The target was the putative HNH nuclease YajD from Bacillota.

Target sequence: MKIVKAFYKTTRWLKKRERILRRDEYLCQECKRFGKSTTAQTVHHIHPLEDHPEYGYENWNLISLCNPCHGSMHDRTTDELTEIGKRWKERASPPLVENSN

Starting nanobody, numbered sequentially like the target: QVQLVESGGGLVQAGDSLRLSCAASGLISRLFEMGWFRQAPGREREFVASITVRNGSTYGTDSVKGRFAISRDNAKNTMYLQMNSLKPEDTAVYYCAADLPNSTSAGFDYWGQGTQVTVSS

Structure prediction before any mutation:
């Protein structure tokens, strides 16, 4: 059993997921960048959870995505970030963050 | 705060070229991405093209592929949209937009007032 599966079942995560969806107006943020309104289906960790578990609940590290855009963040064979995923990661570099709105 | 000022719009004939400019000023040190959107009457605002500030990576919508080119002059903090082979369907108000990343926002937060491009046949 991978630690990642257990993380997504916790009450803490389910509450955080709902907060992020509300922040994002239940819209896919990648589609929104291109002026499209697409319902979000998941909340994505920009910096992957397995690489940075300490960012797992940080608002700046979380975005709502539709399933197609979520699938485009990682290469399906290697699990490496795609150029699209790397772009989000570059945008979301962590500062010393006191405010998690 | 960021101010965006577009210029270069106008009335042209089909087949002509125009170059739009968008000058960014204000608190632009964290500027991540700039982009062009357009809105024709009775239509939703649509994405045209964007460019990242740091590495110059570009993105563009299929309808302008091969005809429009986005670029940026880092020294002048000015983004350009070179529009070639213009068609009447390109008639719209073109908006410059900018993204400054923060923990509570995605997408473009700052917008210019727009510049009209009219392409007659």
């Amino acid at each position: 059993m991978k630690i990642v599966k257990a993380f997504y079942k916790t009450t803490r995560w389910l509450k955080k997921r709902e907060r992020i969806l509300r922040r994002d107006e239940y819209l896919c943020q990648e589609c929104k960048r291109f002026g499209k309104s697409t319902t979000a289906q998941t909340v994505h960790h920009i910096h992957p959870l397995e690489d940075h578990p300490e960012y797992g609940y940080e608002n700046w590290n979380l975005i709502s995505l539709c399933n197609p855009c979520h699938g485009s963040m990682h290469d399906r064979t290697t699990d490496e970030l795609t150029e699209i995923g790397k772009r989000w990661k570059e945008r979301a570099s962590p500062p010393l963050v006191e405010n998690s709105n | 705060q960021v101010q965006l000022v577009e210029s270069g719009g106008g009335l042209v004939q089909a087949g002509d070229s125009l170059r739009l400019s968008c000058a960014a000023s204000g608190l632009i040190s964290r500027l991540f991405e700039m982009g062009w959107f357009r809105q024709a009457p009775g239509r939703e605002r649509e994405f045209v093209a964007s460019i990242t500030v740091r590495n110059g990576s570009t993105y563009g919508t299929d309808s302008v592929k091969g005809r429009f080119a986005i670029s940026r002059d880092n020294a002048k903090n000015t983004m350009y949209l070179q529009m070639n082979s213009l068609k009447p369907e390109d008639t719209a108000v073109y908006y410059c937009a900018a993204d400054l990343p923060n923990s509570t926002s995605a997408g473009f937060d700052y917008w210019g007032q727009g510049t009209q491009v009219t392409v007659s046949s």

All structures here were modeled, so every effect on binding is a prediction rather than a measurement.

## Trial 1: Pro101→Arg

Pro101, in the binder's CDR3, rested against the target's Arg91. With arginine there, the design ranked higher and became the reference. Arg101 hydrogen-bonded to the backbone of target Glu90, while binder Asn102 gained bonds to target Arg91 and Ser93, and binder Ser103 to Arg91. Replacing the rigid proline may have let the loop settle along this helix end.

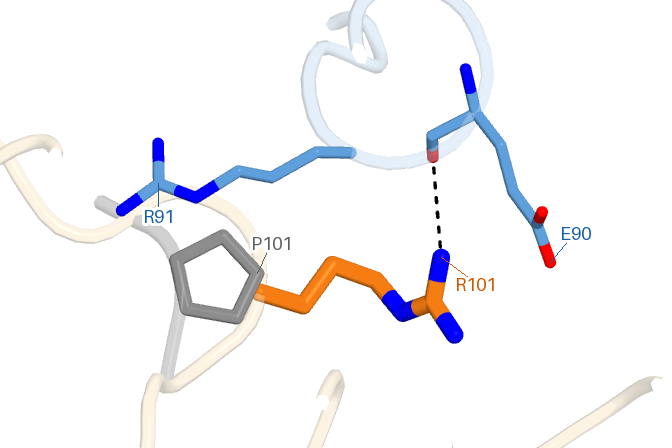
Pro101→Arg near Glu90 and Arg91, with the old side chain gray, the new one orange and target residues blue. Only one of the repeated predictions is pictured each time, with dashes for its possible hydrogen bonds; the discussion ignores those that don't recur across predictions.

## Trial 2: Leu100→Ile/Ser105→Asp

In CDR3, Leu100 grazed the target's Arg91, and Ser105 bonded to it through the backbone. The pair ranked level with the reference and was not kept. Asp105 added a salt bridge to target Lys32, but binder Asp99 lost one to target Arg87, possibly an even trade.

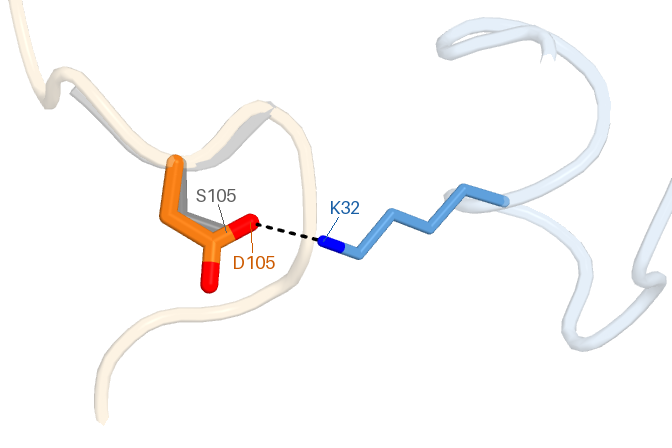
Ser105→Asp near target Lys32.

## Trial 3: Ser103→Gly/Phe108→Trp

CDR3's Ser103 had a backbone hydrogen bond to target Arg91, and Phe108 brushed target Arg33. This design was superior by the score, so both mutations were carried forward. Trp108 lay against Arg33 and bonded to its backbone, plausibly using the ring NH that phenylalanine lacks. Gly103 lost the Arg91 bond, but binder Thr104 gained one, and binder Ser105 bonded to target Arg23 and Asp24. Neither mutation was tested alone.

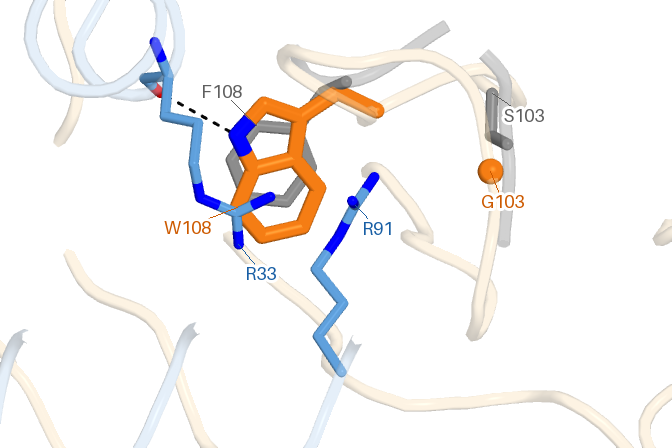
Phe108→Trp and Ser103→Gly with target Arg33 and Arg91.

## Trial 4: Gly107→Arg

Gly107 in CDR3 lay at the fringe of the target's Arg33 and Arg91. The mutant ranked lower. Arg107 reached target Lys32, Arg33 and Trp88, but brought its positive charge close to Arg33, Arg87 and Arg91. Repulsion probably outweighed the added packing.

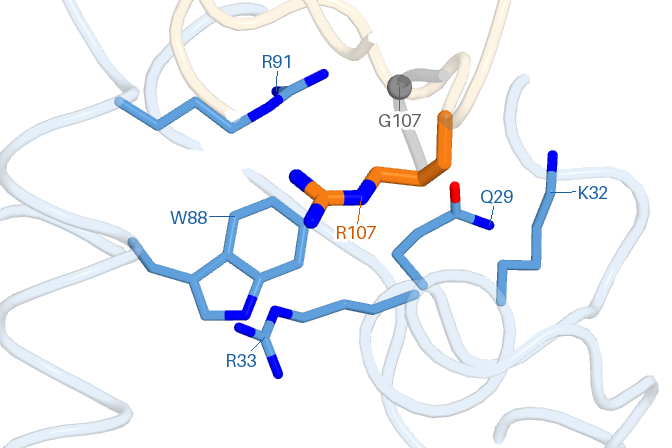
Gly107→Arg among target Gln29, Lys32, Arg33, Trp88 and Arg91.

## Trial 5: Thr58→Gln/Ala106→Tyr

Thr58 in CDR2 had no stable contact, while Ala106 in CDR3 made backbone bonds to target Gln29 and Arg33 and leaned on Lys32. The result was far inferior by the score. Gln58 stayed clear of the target, whereas Tyr106 met its Arg23, Gln29, Trp60, Ile63, Trp88 and Arg91. The ring may have displaced the loop, since binder Asn102 and Thr104 lost their backbone bonds to Arg91.

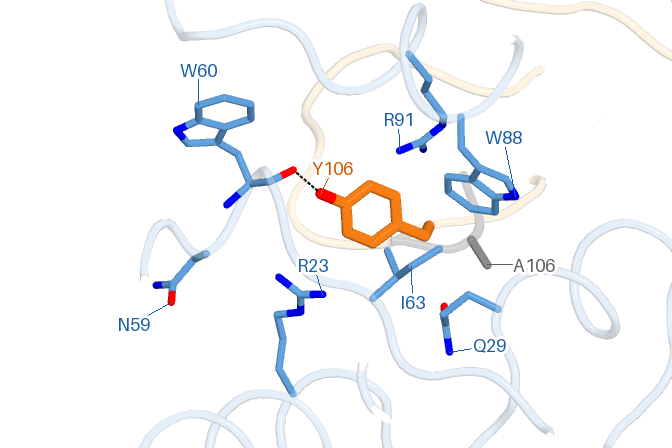
Ala106→Tyr among target Arg23, Gln29, Trp60, Ile63, Trp88 and Arg91.

## Trial 6: Arg101→Ser/Gly103→Ala

The binder's Arg101 bonded to the backbone of target Glu90, and Gly103 skimmed target Arg91. Together the mutations ranked lower. Both new residues made only faint contact with Arg91, and binder Asp99 switched its salt bridge from target Arg33 to Arg87. Serine may have been too short, though Ala103 could also have been responsible.

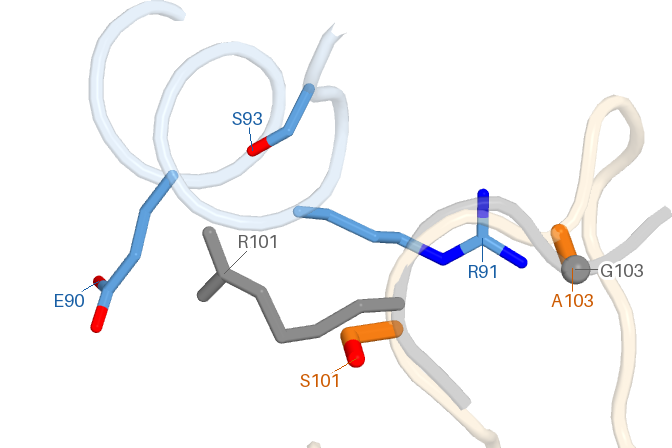
Arg101→Ser and Gly103→Ala near target Glu90, Arg91 and Ser93.

## Trial 7: Arg101→Ile

This time binder Arg101, with its bond to target Glu90, was changed alone. The ranking was essentially unchanged, and arginine stayed. Ile101 nestled against target Arg91, suggesting that nonpolar packing could stand in for the hydrogen bond and that the charge was dispensable.

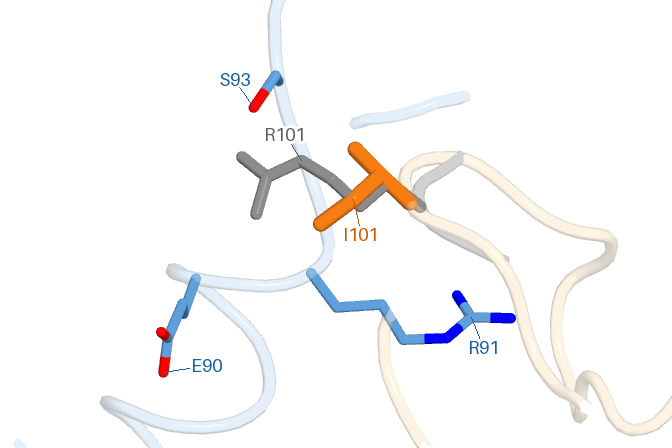
Arg101→Ile beside target Glu90, Arg91 and Ser93.

## Trial 8: Leu100→Lys/Arg101→Asn

Binder Leu100 was in marginal contact with target Arg91, and Arg101 bonded to target Glu90. This variant ranked far below the reference. Asn101 bonded to the backbone of Arg91, but binder Asn102 lost its bonds to target Arg91 and Ser93. Asparagine may have competed with its neighbor, or Lys100 may have been unwelcome near Arg91's positive charge.

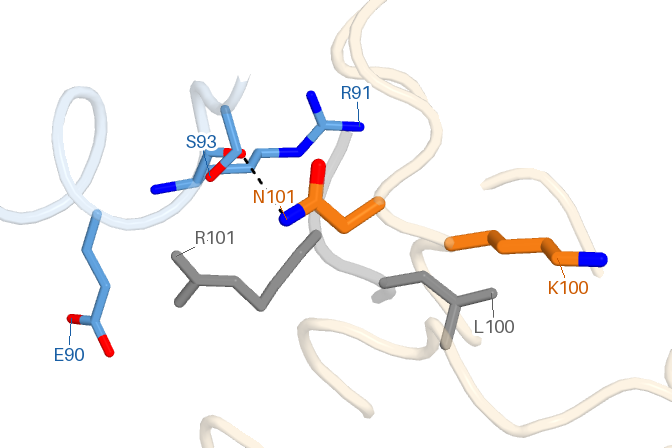
Arg101→Asn and Leu100→Lys near target Glu90, Arg91 and Ser93.

## Trial 9: Arg54→His

Arg54 in CDR2 formed a salt bridge with the target's Glu90. By the score, histidine was about equivalent, and the reference stood. His54 held no lasting contact, so the bridge apparently contributed little.

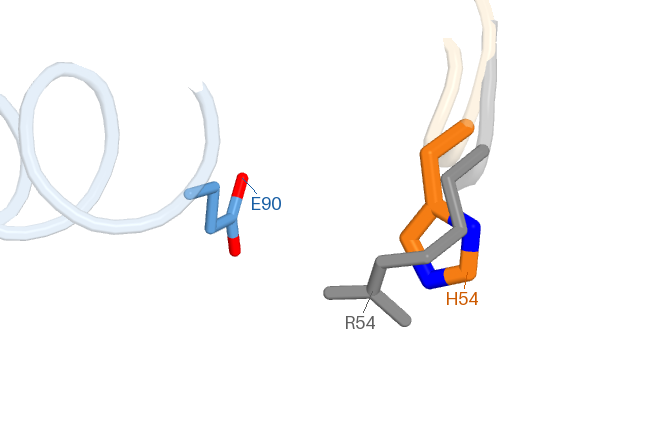
Arg54→His near target Glu90.

## Trial 10: Arg101→Ile/Asn102→Gly

Binder Arg101 bonded to target Glu90, while Asn102 paired backbones with target Arg91 and both bonded to and lay against Ser93. The double mutant ranked about the same and was set aside. Gly102 gave up Ser93 but kept the backbone pairing, and binder Arg30 reached target Leu96. As Ile101 alone had been neutral, the Asn102 side chain appeared expendable here.

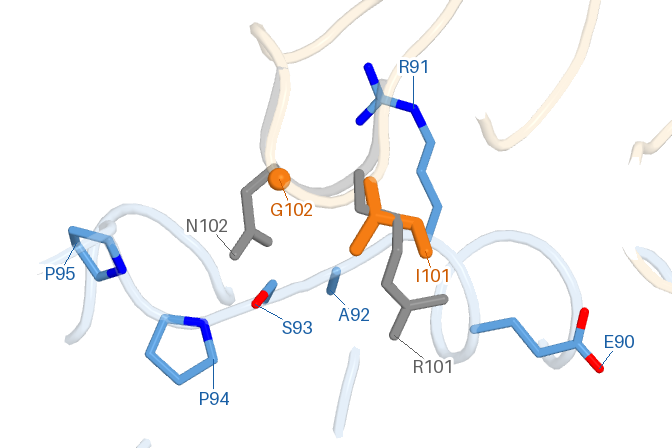
Asn102→Gly and Arg101→Ile along target Glu90 to Pro95.

## Trial 11: Phe32→Leu/Arg101→Ala

Phe32 in CDR1 covered the target's Arg87, Glu90 and Arg91, and binder Arg101 bonded to Glu90. The design ranked much lower. Leu32 no longer reached Arg87, Ala101 made only glancing contacts, and binder Thr104 and Ser105 lost their hydrogen bonds to the target. Shrinking both side chains probably left this helix poorly covered.

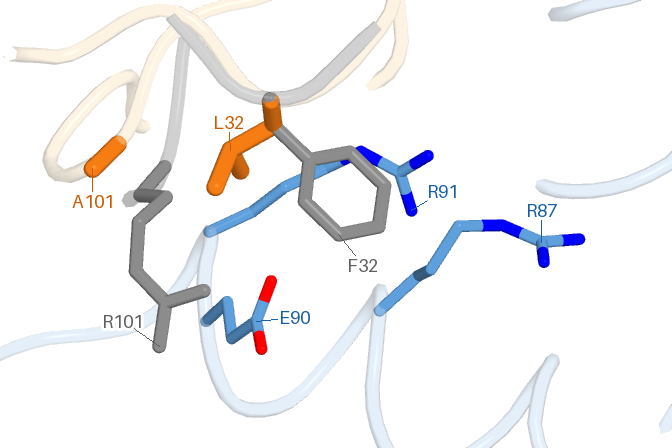
Phe32→Leu and Arg101→Ala with target Arg87, Glu90 and Arg91, the old binder overlaid on the new pose.

## Trial 12: Ser105→Asn/Trp108→Phe

Binder Ser105 bonded to target Arg23 and Asp24 and touched Gln29, while Trp108 held target Arg33. The combination proved inferior by the score. Asn105 was left with a backbone bond to target Arg91, and Phe108 scarcely met Arg33. Either loss could have accounted for the drop.

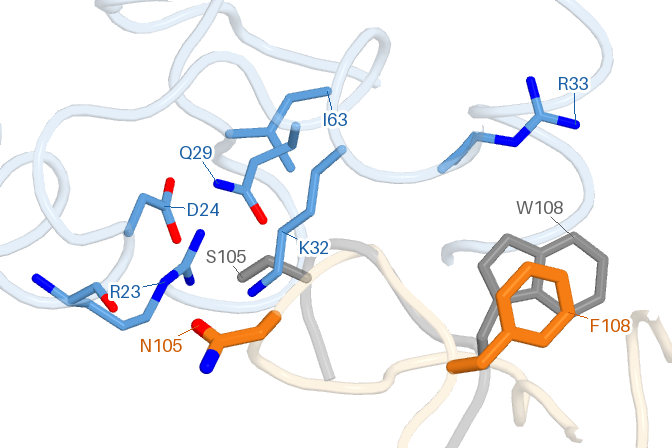
Ser105→Asn and Trp108→Phe near target Arg23, Asp24, Gln29 and Arg33.

## Trial 13: Leu100→Ile/Gly107→Ala

Binder Leu100 and Gly107 both lightly touched target Arg91, and Gly107 also brushed Arg33. The pair ranked lower. Neither replacement made firm contact, while binder Thr104 and Ser105 lost bonds to target Arg91 and Arg23, respectively. Alanine may have cost glycine's flexibility without adding useful packing, although its effect was not isolated.

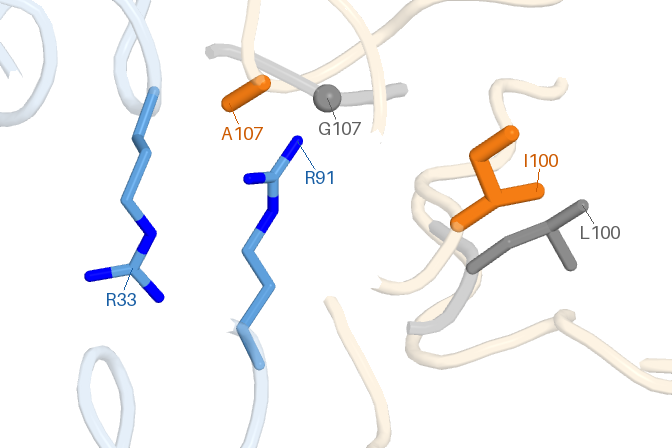
Gly107→Ala and Leu100→Ile near target Arg33 and Arg91.

## Trial 14: Phe32→Trp/Glu33→Ile

In CDR1, Phe32 lay across target Arg87, Glu90 and Arg91, and Glu33 formed salt bridges with target Arg33 and Arg87. This design was far inferior by the score. The model could not place it reliably, so no contacts could be read. Losing an acid between two arginines was a plausible cause, as was crowding by tryptophan.

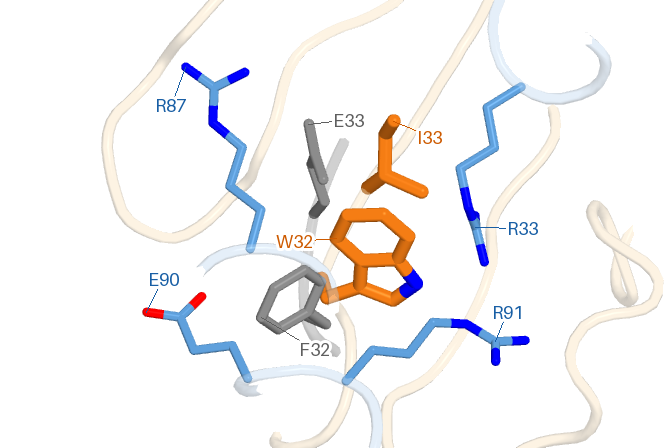
Phe32→Trp and Glu33→Ile with target Arg33, Arg87, Glu90 and Arg91.

## Trial 15: Asn55→Ser/Trp108→Phe

Asn55 in CDR2 just reached target Glu90, and binder Trp108 lay on target Arg33 and bonded to its backbone. The variant ranked below the reference. Ser55 hydrogen-bonded to Glu90, but binder Arg54 lost its bridge there, and Phe108 again largely let go of Arg33. The resemblance to trial 12 pointed toward the loss of tryptophan, without proving it.

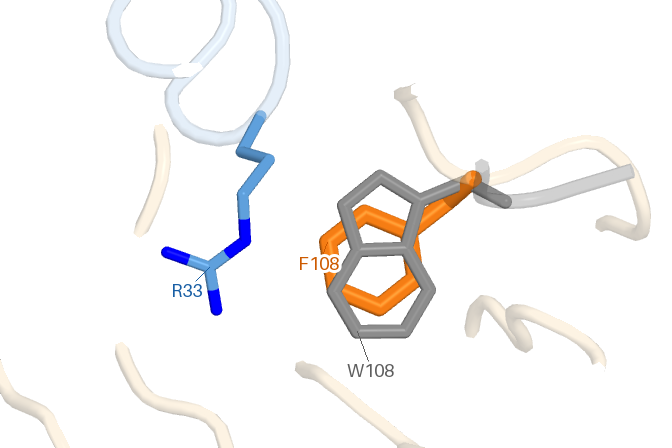
Trp108→Phe beside target Arg33.

## Trial 16: Gly103→Ser/Gly107→Ile

Both CDR3 glycines grazed target Arg91, and Gly107 also grazed Arg33. The design ranked higher and became the reference. In a shifted pose, Ile107 fitted against target Gln29, Lys32, Arg33 and Trp88, with backbone bonds to the first two. Ser103 made only light contacts, and binder Asp99 traded target Arg33 for Arg87. Isoleucine probably supplied packing that alanine could not, without arginine's charge, though Ser103 may have contributed.

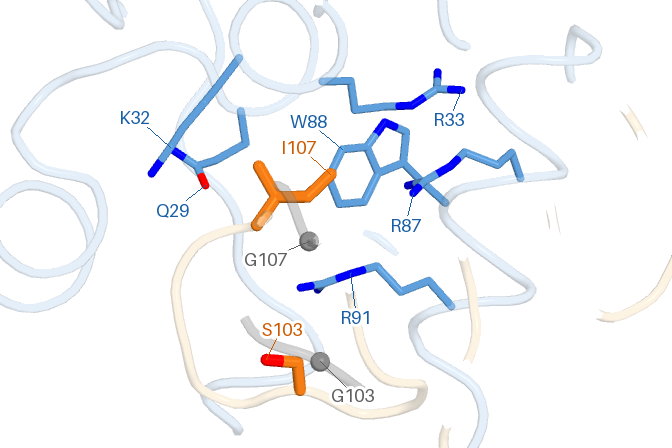
Gly107→Ile and Gly103→Ser near target Gln29, Lys32, Arg33, Trp88 and Arg91.

## The final design

The design from trial 16 was the best overall and ranked far higher than the start, with a moderately confident predicted interface. It carried Pro101→Arg/Gly107→Ile/Phe108→Trp, position 103 having returned to serine.

Final sequence: QVQLVESGGGLVQAGDSLRLSCAASGLISRLFEMGWFRQAPGREREFVASITVRNGSTYGTDSVKGRFAISRDNAKNTMYLQMNSLKPEDTAVYYCAADLRNSTSAIWDYWGQGTQVTVSS

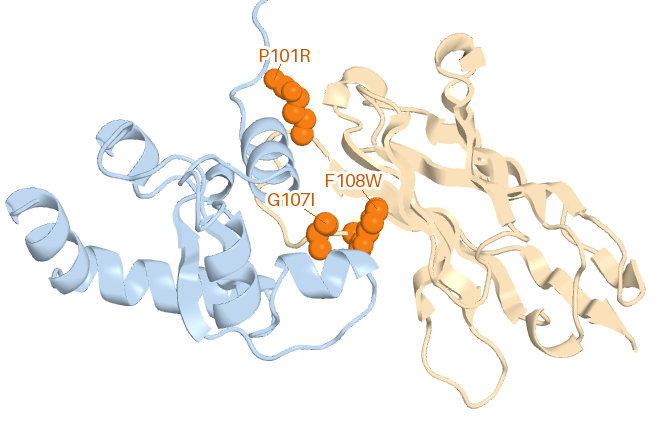
The final complex, target pale blue and binder pale orange, with side chains that differ from the start as orange spheres.

## What the predictions favored

The target offered a positively charged helical surface centered on Arg33, Arg87 and Arg91. The predictions favored meeting it with the binder's acidic Glu33 and Asp99, with aromatic Phe32 across the target's Arg87, Glu90 and Arg91. Binder Phe47 and Tyr59 covered target Phe34, but were never varied.

In CDR3, the preferred residues were tryptophan at 108, against target Lys32 and Arg33, and a sizeable uncharged side chain, isoleucine, at 107 beside target Trp88. Arginine outranked proline at 101, and isoleucine did about as well as arginine. Binder position 102 seemed to matter mostly for its backbone pairing with target Arg91.

The predictions argued against positive charge at binder position 107. Less certainly, because these mutations came in pairs, they disfavored a bulky ring at 106, small residues at 101, phenylalanine at 108 and replacing Phe32 or Glu33. New contacts often failed to help when CDR3 lost existing ones in exchange.